# Substitutions in a nanobody against ribonuclease P protein

The target was the ribonuclease P protein component from a Chlamydiota bacterium.

Target sequence: MSRLKTNGEYRHLRSHSQSHFGQWIIIDYARFSNEESRYGITVTKKFGKAHERNRFKRIVREAFRLAPLPEGIWMNIRPLKKPQSTLDIKSDLDGFHTQQRAKTSC

Starting nanobody, numbered sequentially along the chain: QVKLEESGGGLVQAGGSLRLSCAASGSISRIALVGWFRQAPGKEREFVADIAWSSGVTYYADSVKGRFTIYRDNYKNTVYLQMNSLKPEDTAVYYCNARESRGDLDYWGQGTQVTVSS

All structures and binding effects described here were predicted by computer, not measured in a laboratory.

1. The candidate with arginine in place of the binder's Gly103 was assessed, and the predicted verdict was detrimental. This CDR3 glycine had no steady contact with the target, and with arginine the nanobody could not be placed confidently. The loop may need glycine's flexibility or small size. The starting design remained the running best.

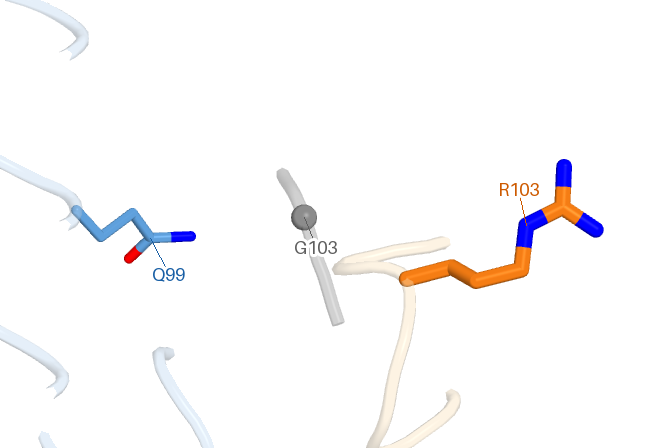
Arginine in place of Gly103 near target Gln99, with the old side chain in gray, the new one in orange and the target in blue. The close-ups each come from a single predicted structure, whose polar contacts are dashed; the discussion ignores those that don't recur across predictions.

2. Introducing serine in place of Leu33 lowered predicted binding. This CDR1 leucine had rested against the target's Phe21, and the candidate had no reliable binding orientation. A small, polar serine probably could not cover the aromatic ring as leucine did.

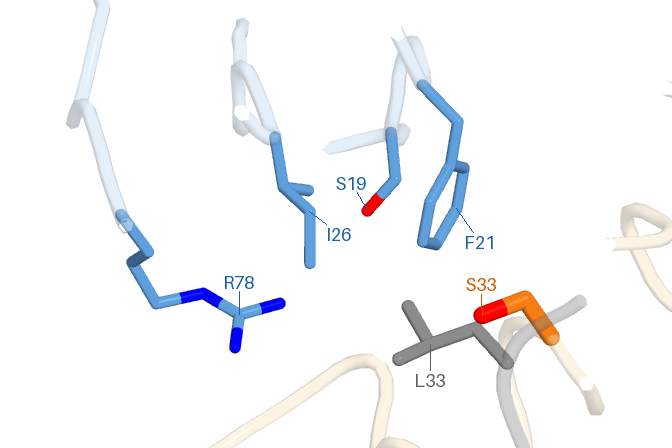
Serine in place of Leu33, with target Ser19, Phe21, Ile26 and Arg78.

3. The binder was modified with glutamine in place of Asp50, and its computed affinity fell. The CDR2 aspartate had formed salt bridges with the target's Arg14 and Arg78. Glutamine can hydrogen-bond but cannot offset their positive charge, which may be why the modelled complex became uncertain.

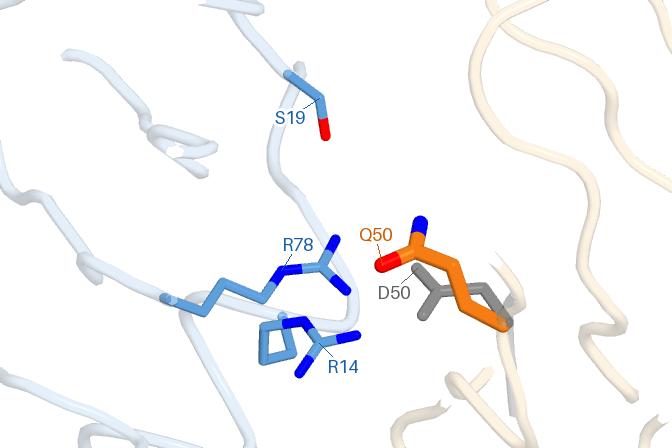
Glutamine in place of Asp50, overlaid on the earlier design's pose, with target Arg14, Ser19 and Arg78.

4. Isoleucine in place of Tyr59 was flagged by the prediction as probably looser than the running best. The CDR2 tyrosine had lain against the target's Thr42 and Arg78. No dependable arrangement emerged with isoleucine, whose shorter, branched side chain may be a poor substitute for a flat ring.

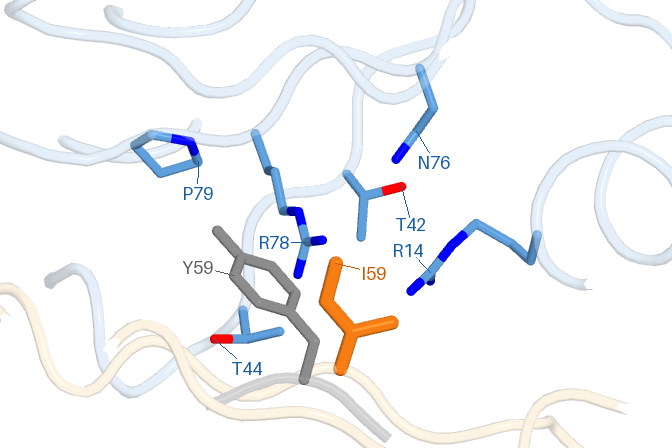
Isoleucine in place of Tyr59, with target residues including Thr42, Thr44 and Arg78.

5. Arginine in place of Tyr59, compared with the running best, was predicted to reduce affinity. The model was too uncertain to show what replaced the tyrosine's packing. Arginine has ample reach, but it lacks the aromatic ring and would probably bring positive charge close to the target's Arg78.

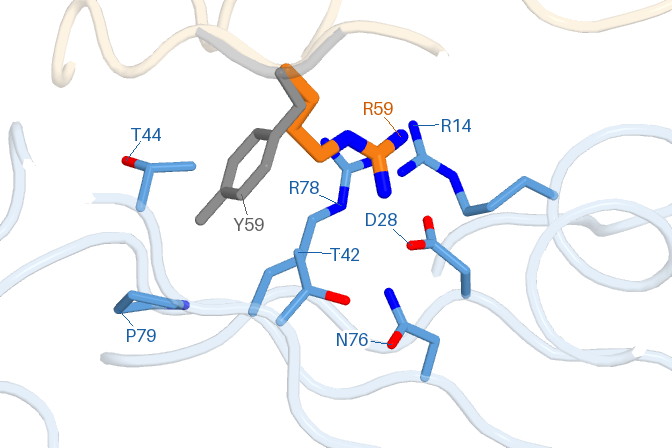
Arginine in place of Tyr59, overlaid on the earlier design's pose, with target residues including Arg14, Thr42 and Arg78.

6. The candidate with glutamate in place of Gly56 was assessed, and the predicted verdict was beneficial. Neither residue made a steady contact from this CDR2 position, so the contacts did not explain the gain, though longer-range attraction to the positively charged target was one possibility. This became the running best.

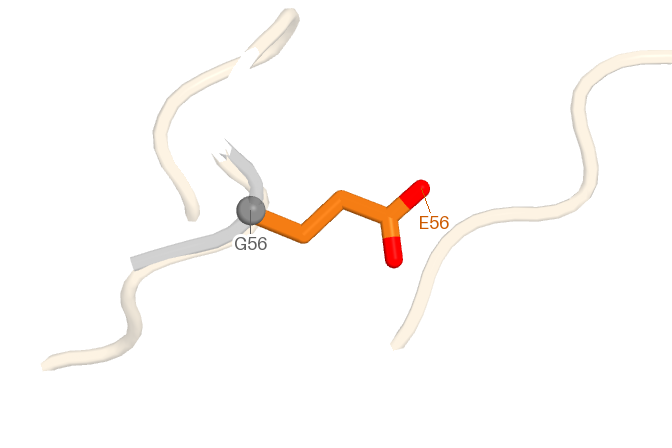
Glutamate in place of Gly56, with no target residue near enough to draw.

7. Introducing serine in place of Asp50 sharply lowered predicted binding. The salt bridges to the target's Arg14 and Arg78 were no longer possible, and the nanobody's placement was unresolved. Serine and glutamine differ in size but are both neutral, suggesting that the negative charge mattered here.

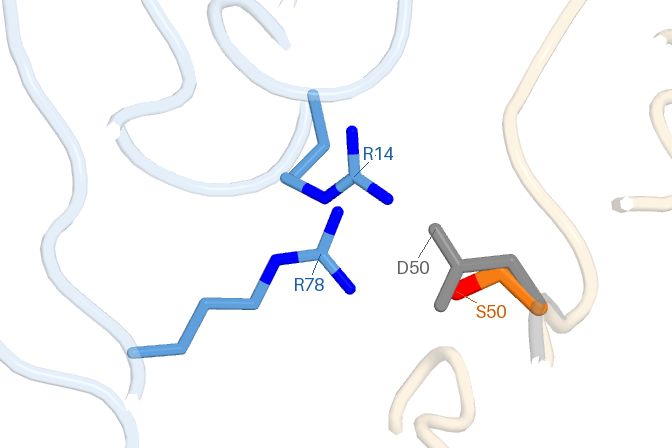
Serine in place of Asp50, overlaid on the earlier design's pose, with target Arg14 and Arg78.

8. The binder was modified with aspartate in place of Tyr59, and its expected affinity fell. In the running best, the tyrosine touched the target's Thr42, Thr44 and Arg78 and hydrogen-bonded to the backbone of Pro79. Aspartate gave no trustworthy complex, so a charge complementary to Arg78 apparently could not make up for the ring and its hydroxyl.

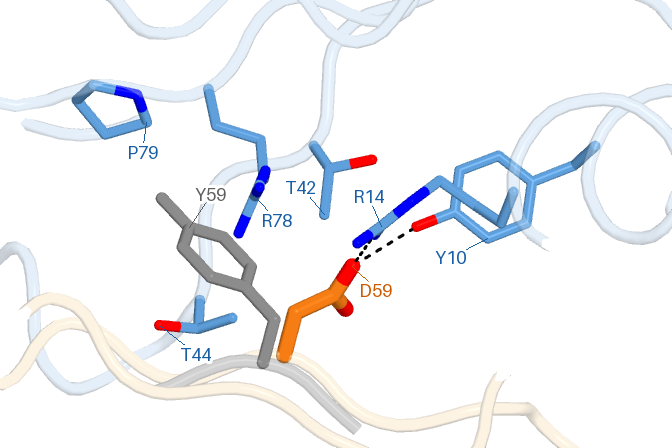
Aspartate in place of Tyr59, with target residues including Thr42, Thr44, Arg78 and Pro79.

9. Glycine in place of Val57 was flagged as probably indistinguishable from the running best in predicted binding. This CDR2 valine had only grazed the target's Pro79 and Leu80, and glycine made no lasting contact, so there was seemingly little to lose. The substitution was not kept.

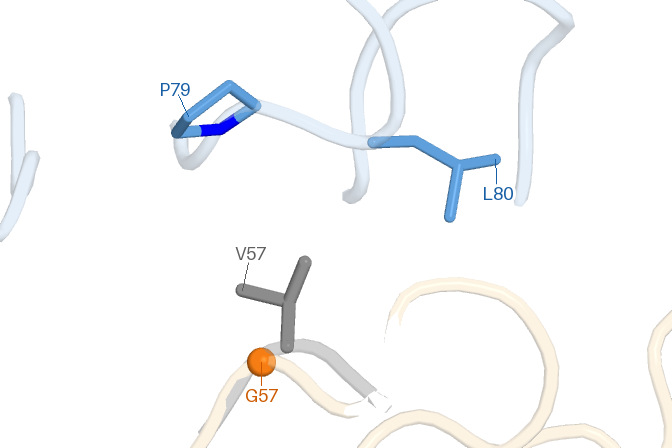
Glycine in place of Val57, with target Pro79 and Leu80.

10. Glutamate in place of Leu33 together with glutamine in place of Ser101 was predicted to reduce affinity relative to the running best. The leucine had packed against the target's Phe21, which the CDR3 serine only brushed, and the new contacts could not be established. Losing leucine's hydrophobic contact would fit candidate 2, but neither of these substitutions was tested alone.

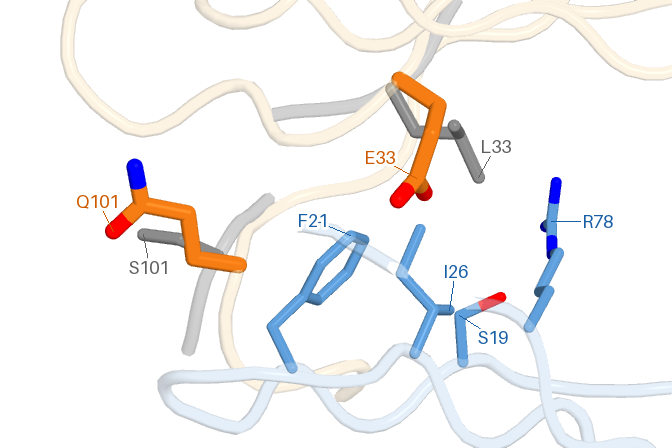
Glutamate in place of Leu33 and glutamine in place of Ser101, overlaid on the earlier design's pose, with target Ser19, Phe21, Ile26 and Arg78.

11. The candidate with asparagine in place of Arg99 and leucine in place of Asp104 was assessed, and the predicted verdict was strongly detrimental. In CDR3, Arg99 had hydrogen-bonded to the target's Ser19 and the backbone of Ser17. Binder Asp104 had leaned on the target's Gln18, hydrogen-bonded to Tyr29 and formed a salt bridge with Lys103. No clear binding mode remained, plausibly because this polar network was disrupted, though the loss could not be divided between the substitutions.

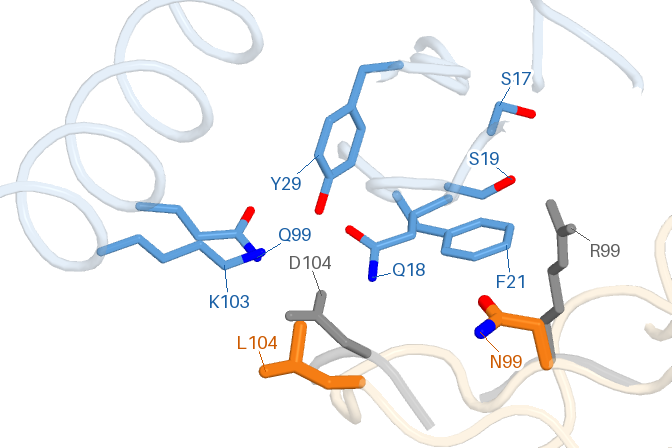
Asparagine in place of Arg99 and leucine in place of Asp104, overlaid on the earlier design's pose, with target residues including Ser17, Ser19, Tyr29 and Lys103.

12. Introducing valine in place of Tyr59 greatly lowered predicted binding and left the nanobody's orientation in doubt. Valine was probably too short to reproduce the packing against the target's Thr42, Thr44 and Arg78, and it had no hydroxyl to offer the Pro79 backbone. Hydrophobic, positive and negative replacements had all fallen short, pointing to a preference for tyrosine's particular shape and chemistry.

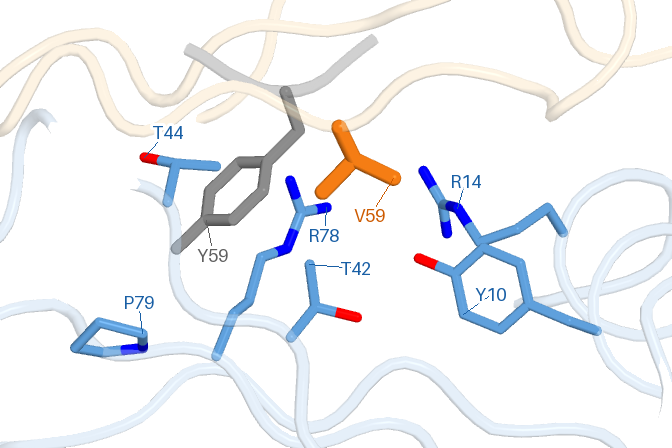
Valine in place of Tyr59, with target residues including Thr42, Thr44, Arg78 and Pro79.

13. The binder was modified with tryptophan in place of Arg99, and its computed affinity fell steeply. The candidate could not be positioned reliably. A bulky, rigid ring likely could not mimic the flexible arginine's hydrogen bonds to the target's Ser17 backbone and Ser19.

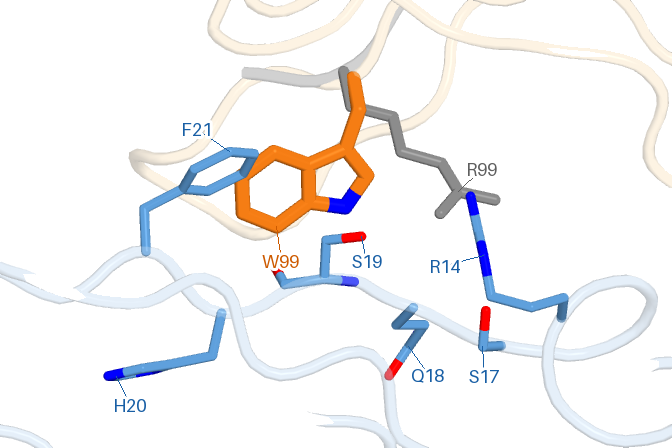
Tryptophan in place of Arg99, overlaid on the earlier design's pose, with target residues including Ser17, Gln18 and Ser19.

14. Aspartate in place of Thr58 was flagged by the prediction as probably tighter than the running best. The CDR2 threonine had only skimmed the target's Thr44 and Lys46, whereas aspartate formed a salt bridge with Lys46. That charge pairing likely explained the gain, and the substitution joined Glu56 in the running best.

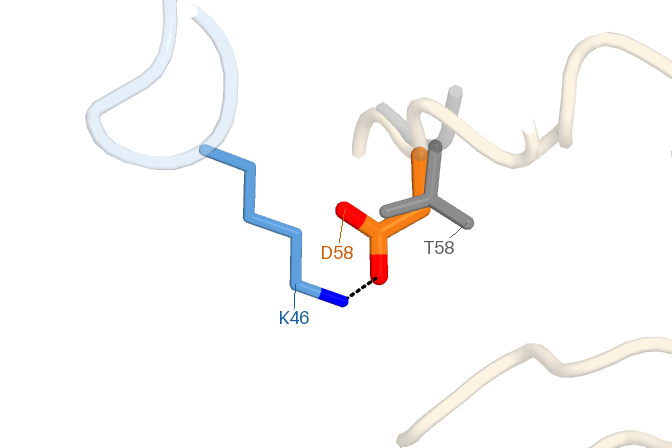
Aspartate in place of Thr58, with target Lys46.

15. Threonine in place of Ser55 plus methionine in place of Val57, compared with the running best, was predicted to enhance affinity. In CDR2, Ser55 had scarcely reached the target's Leu80, while threonine packed against it and hydrogen-bonded to its backbone. Binder Val57 by now had no steady contact, while the longer methionine lay against the target's Lys46 and Phe47. Either substitution or both could have helped, and both were carried forward.

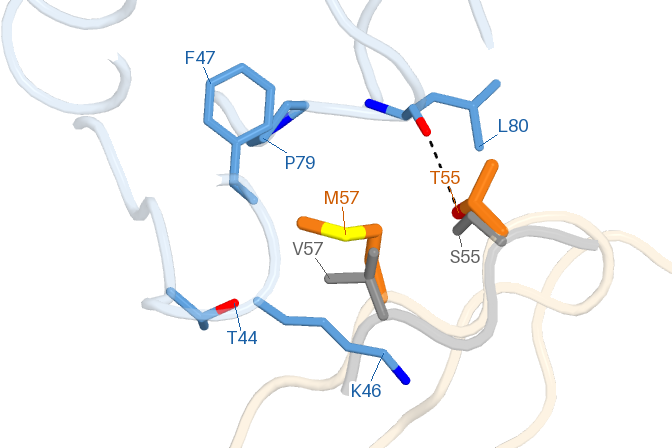
Threonine in place of Ser55 and methionine in place of Val57, with target residues including Lys46, Phe47 and Leu80.

16. The candidate with glutamine in place of Ala52 was assessed, and the predicted verdict was beneficial. The CDR2 alanine had made only glancing contact with the target's Ile26 and Leu80. Glutamine packed against Ile26 and hydrogen-bonded to the target's Pro79 backbone, suggesting that its length and polar tip suited the site. Elsewhere on the binder, Met57 gained contact with target Pro79, Arg99 gained contact with target Gln18, and Asp58 recovered its salt bridge to target Lys46, which had lapsed in the previous model. Binder Thr55 lost its packing and hydrogen bond with target Leu80. This became the running best.

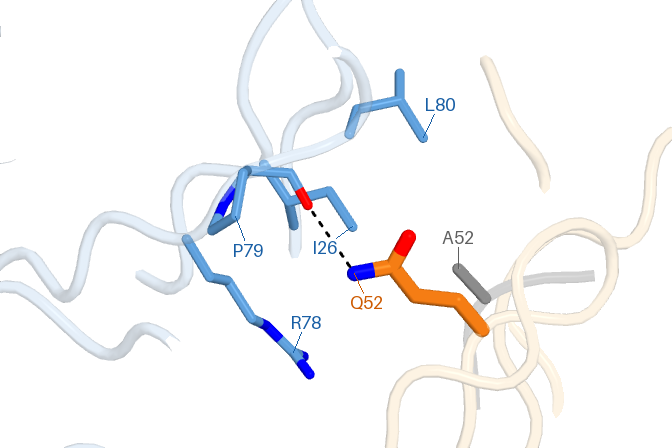
Glutamine in place of Ala52, with target Ile26, Arg78, Pro79 and Leu80.

17. Introducing methionine in place of Asp104 left predicted binding about the same. The aspartate had packed against the target's His20 and Tyr29, hydrogen-bonded to Tyr29 and Gln99, and formed a salt bridge with Lys103. Methionine simply rested against Tyr29 and Gln99, perhaps making up in packing for the lost polar bonds. It was not kept.

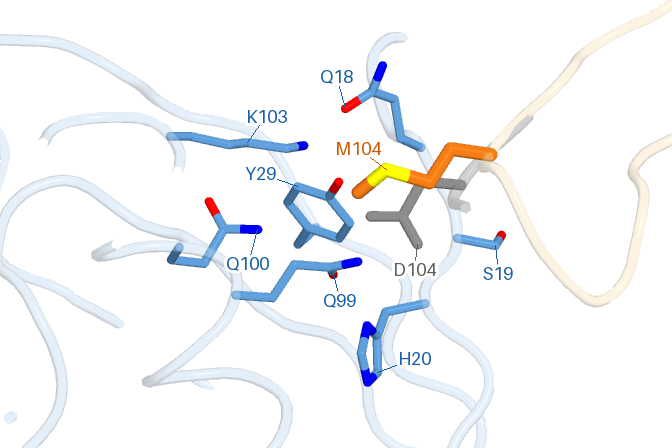
Methionine in place of Asp104, with target residues including His20, Tyr29, Gln99 and Lys103.

The overall best was candidate 16, carrying Gln52, Thr55, Glu56, Met57 and Asp58, all in CDR2. It was predicted to bind far better than the starting nanobody, and its interface was modelled with confidence.

Final sequence: QVKLEESGGGLVQAGGSLRLSCAASGSISRIALVGWFRQAPGKEREFVADIQWSTEMDYYADSVKGRFTIYRDNYKNTVYLQMNSLKPEDTAVYYCNARESRGDLDYWGQGTQVTVSS

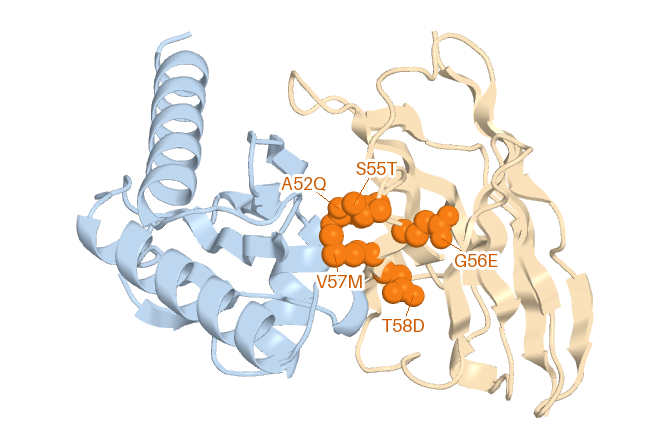
The whole final complex, with the target in pale blue, the binder in pale orange and the side chains that differ from the start as orange spheres.

Against this target, the predictions favor a binder that keeps hydrophobic Leu33 against the target's Phe21, acidic Asp50 paired with its Arg14 and Arg78, aromatic Tyr59 against its Thr42, and Arg99 hydrogen-bonding to its Ser17 and Ser19. Binder framework residues, including Phe37, Glu44 and Phe47, also met the target helix running through Arg14 to His16, but were never varied.

The predicted gains lay at CDR2 positions that began with little or no contact. There the models favor an acid at 58 for the target's Lys46, a longer polar side chain at 52 for its Ile26 and Pro79 backbone, and glutamate at 56, whose only contact in the final complex was a backbone hydrogen bond with target Lys46. Methionine at 57, beside the target's Phe47 and Pro79, is supported only in combination with threonine at 55. Binder position 104 appears to accept either aspartate or methionine. The predictions argue against neutralizing the binder's Asp50, making position 33 polar, removing the ring at 59, or placing tryptophan at 99 or arginine at 103.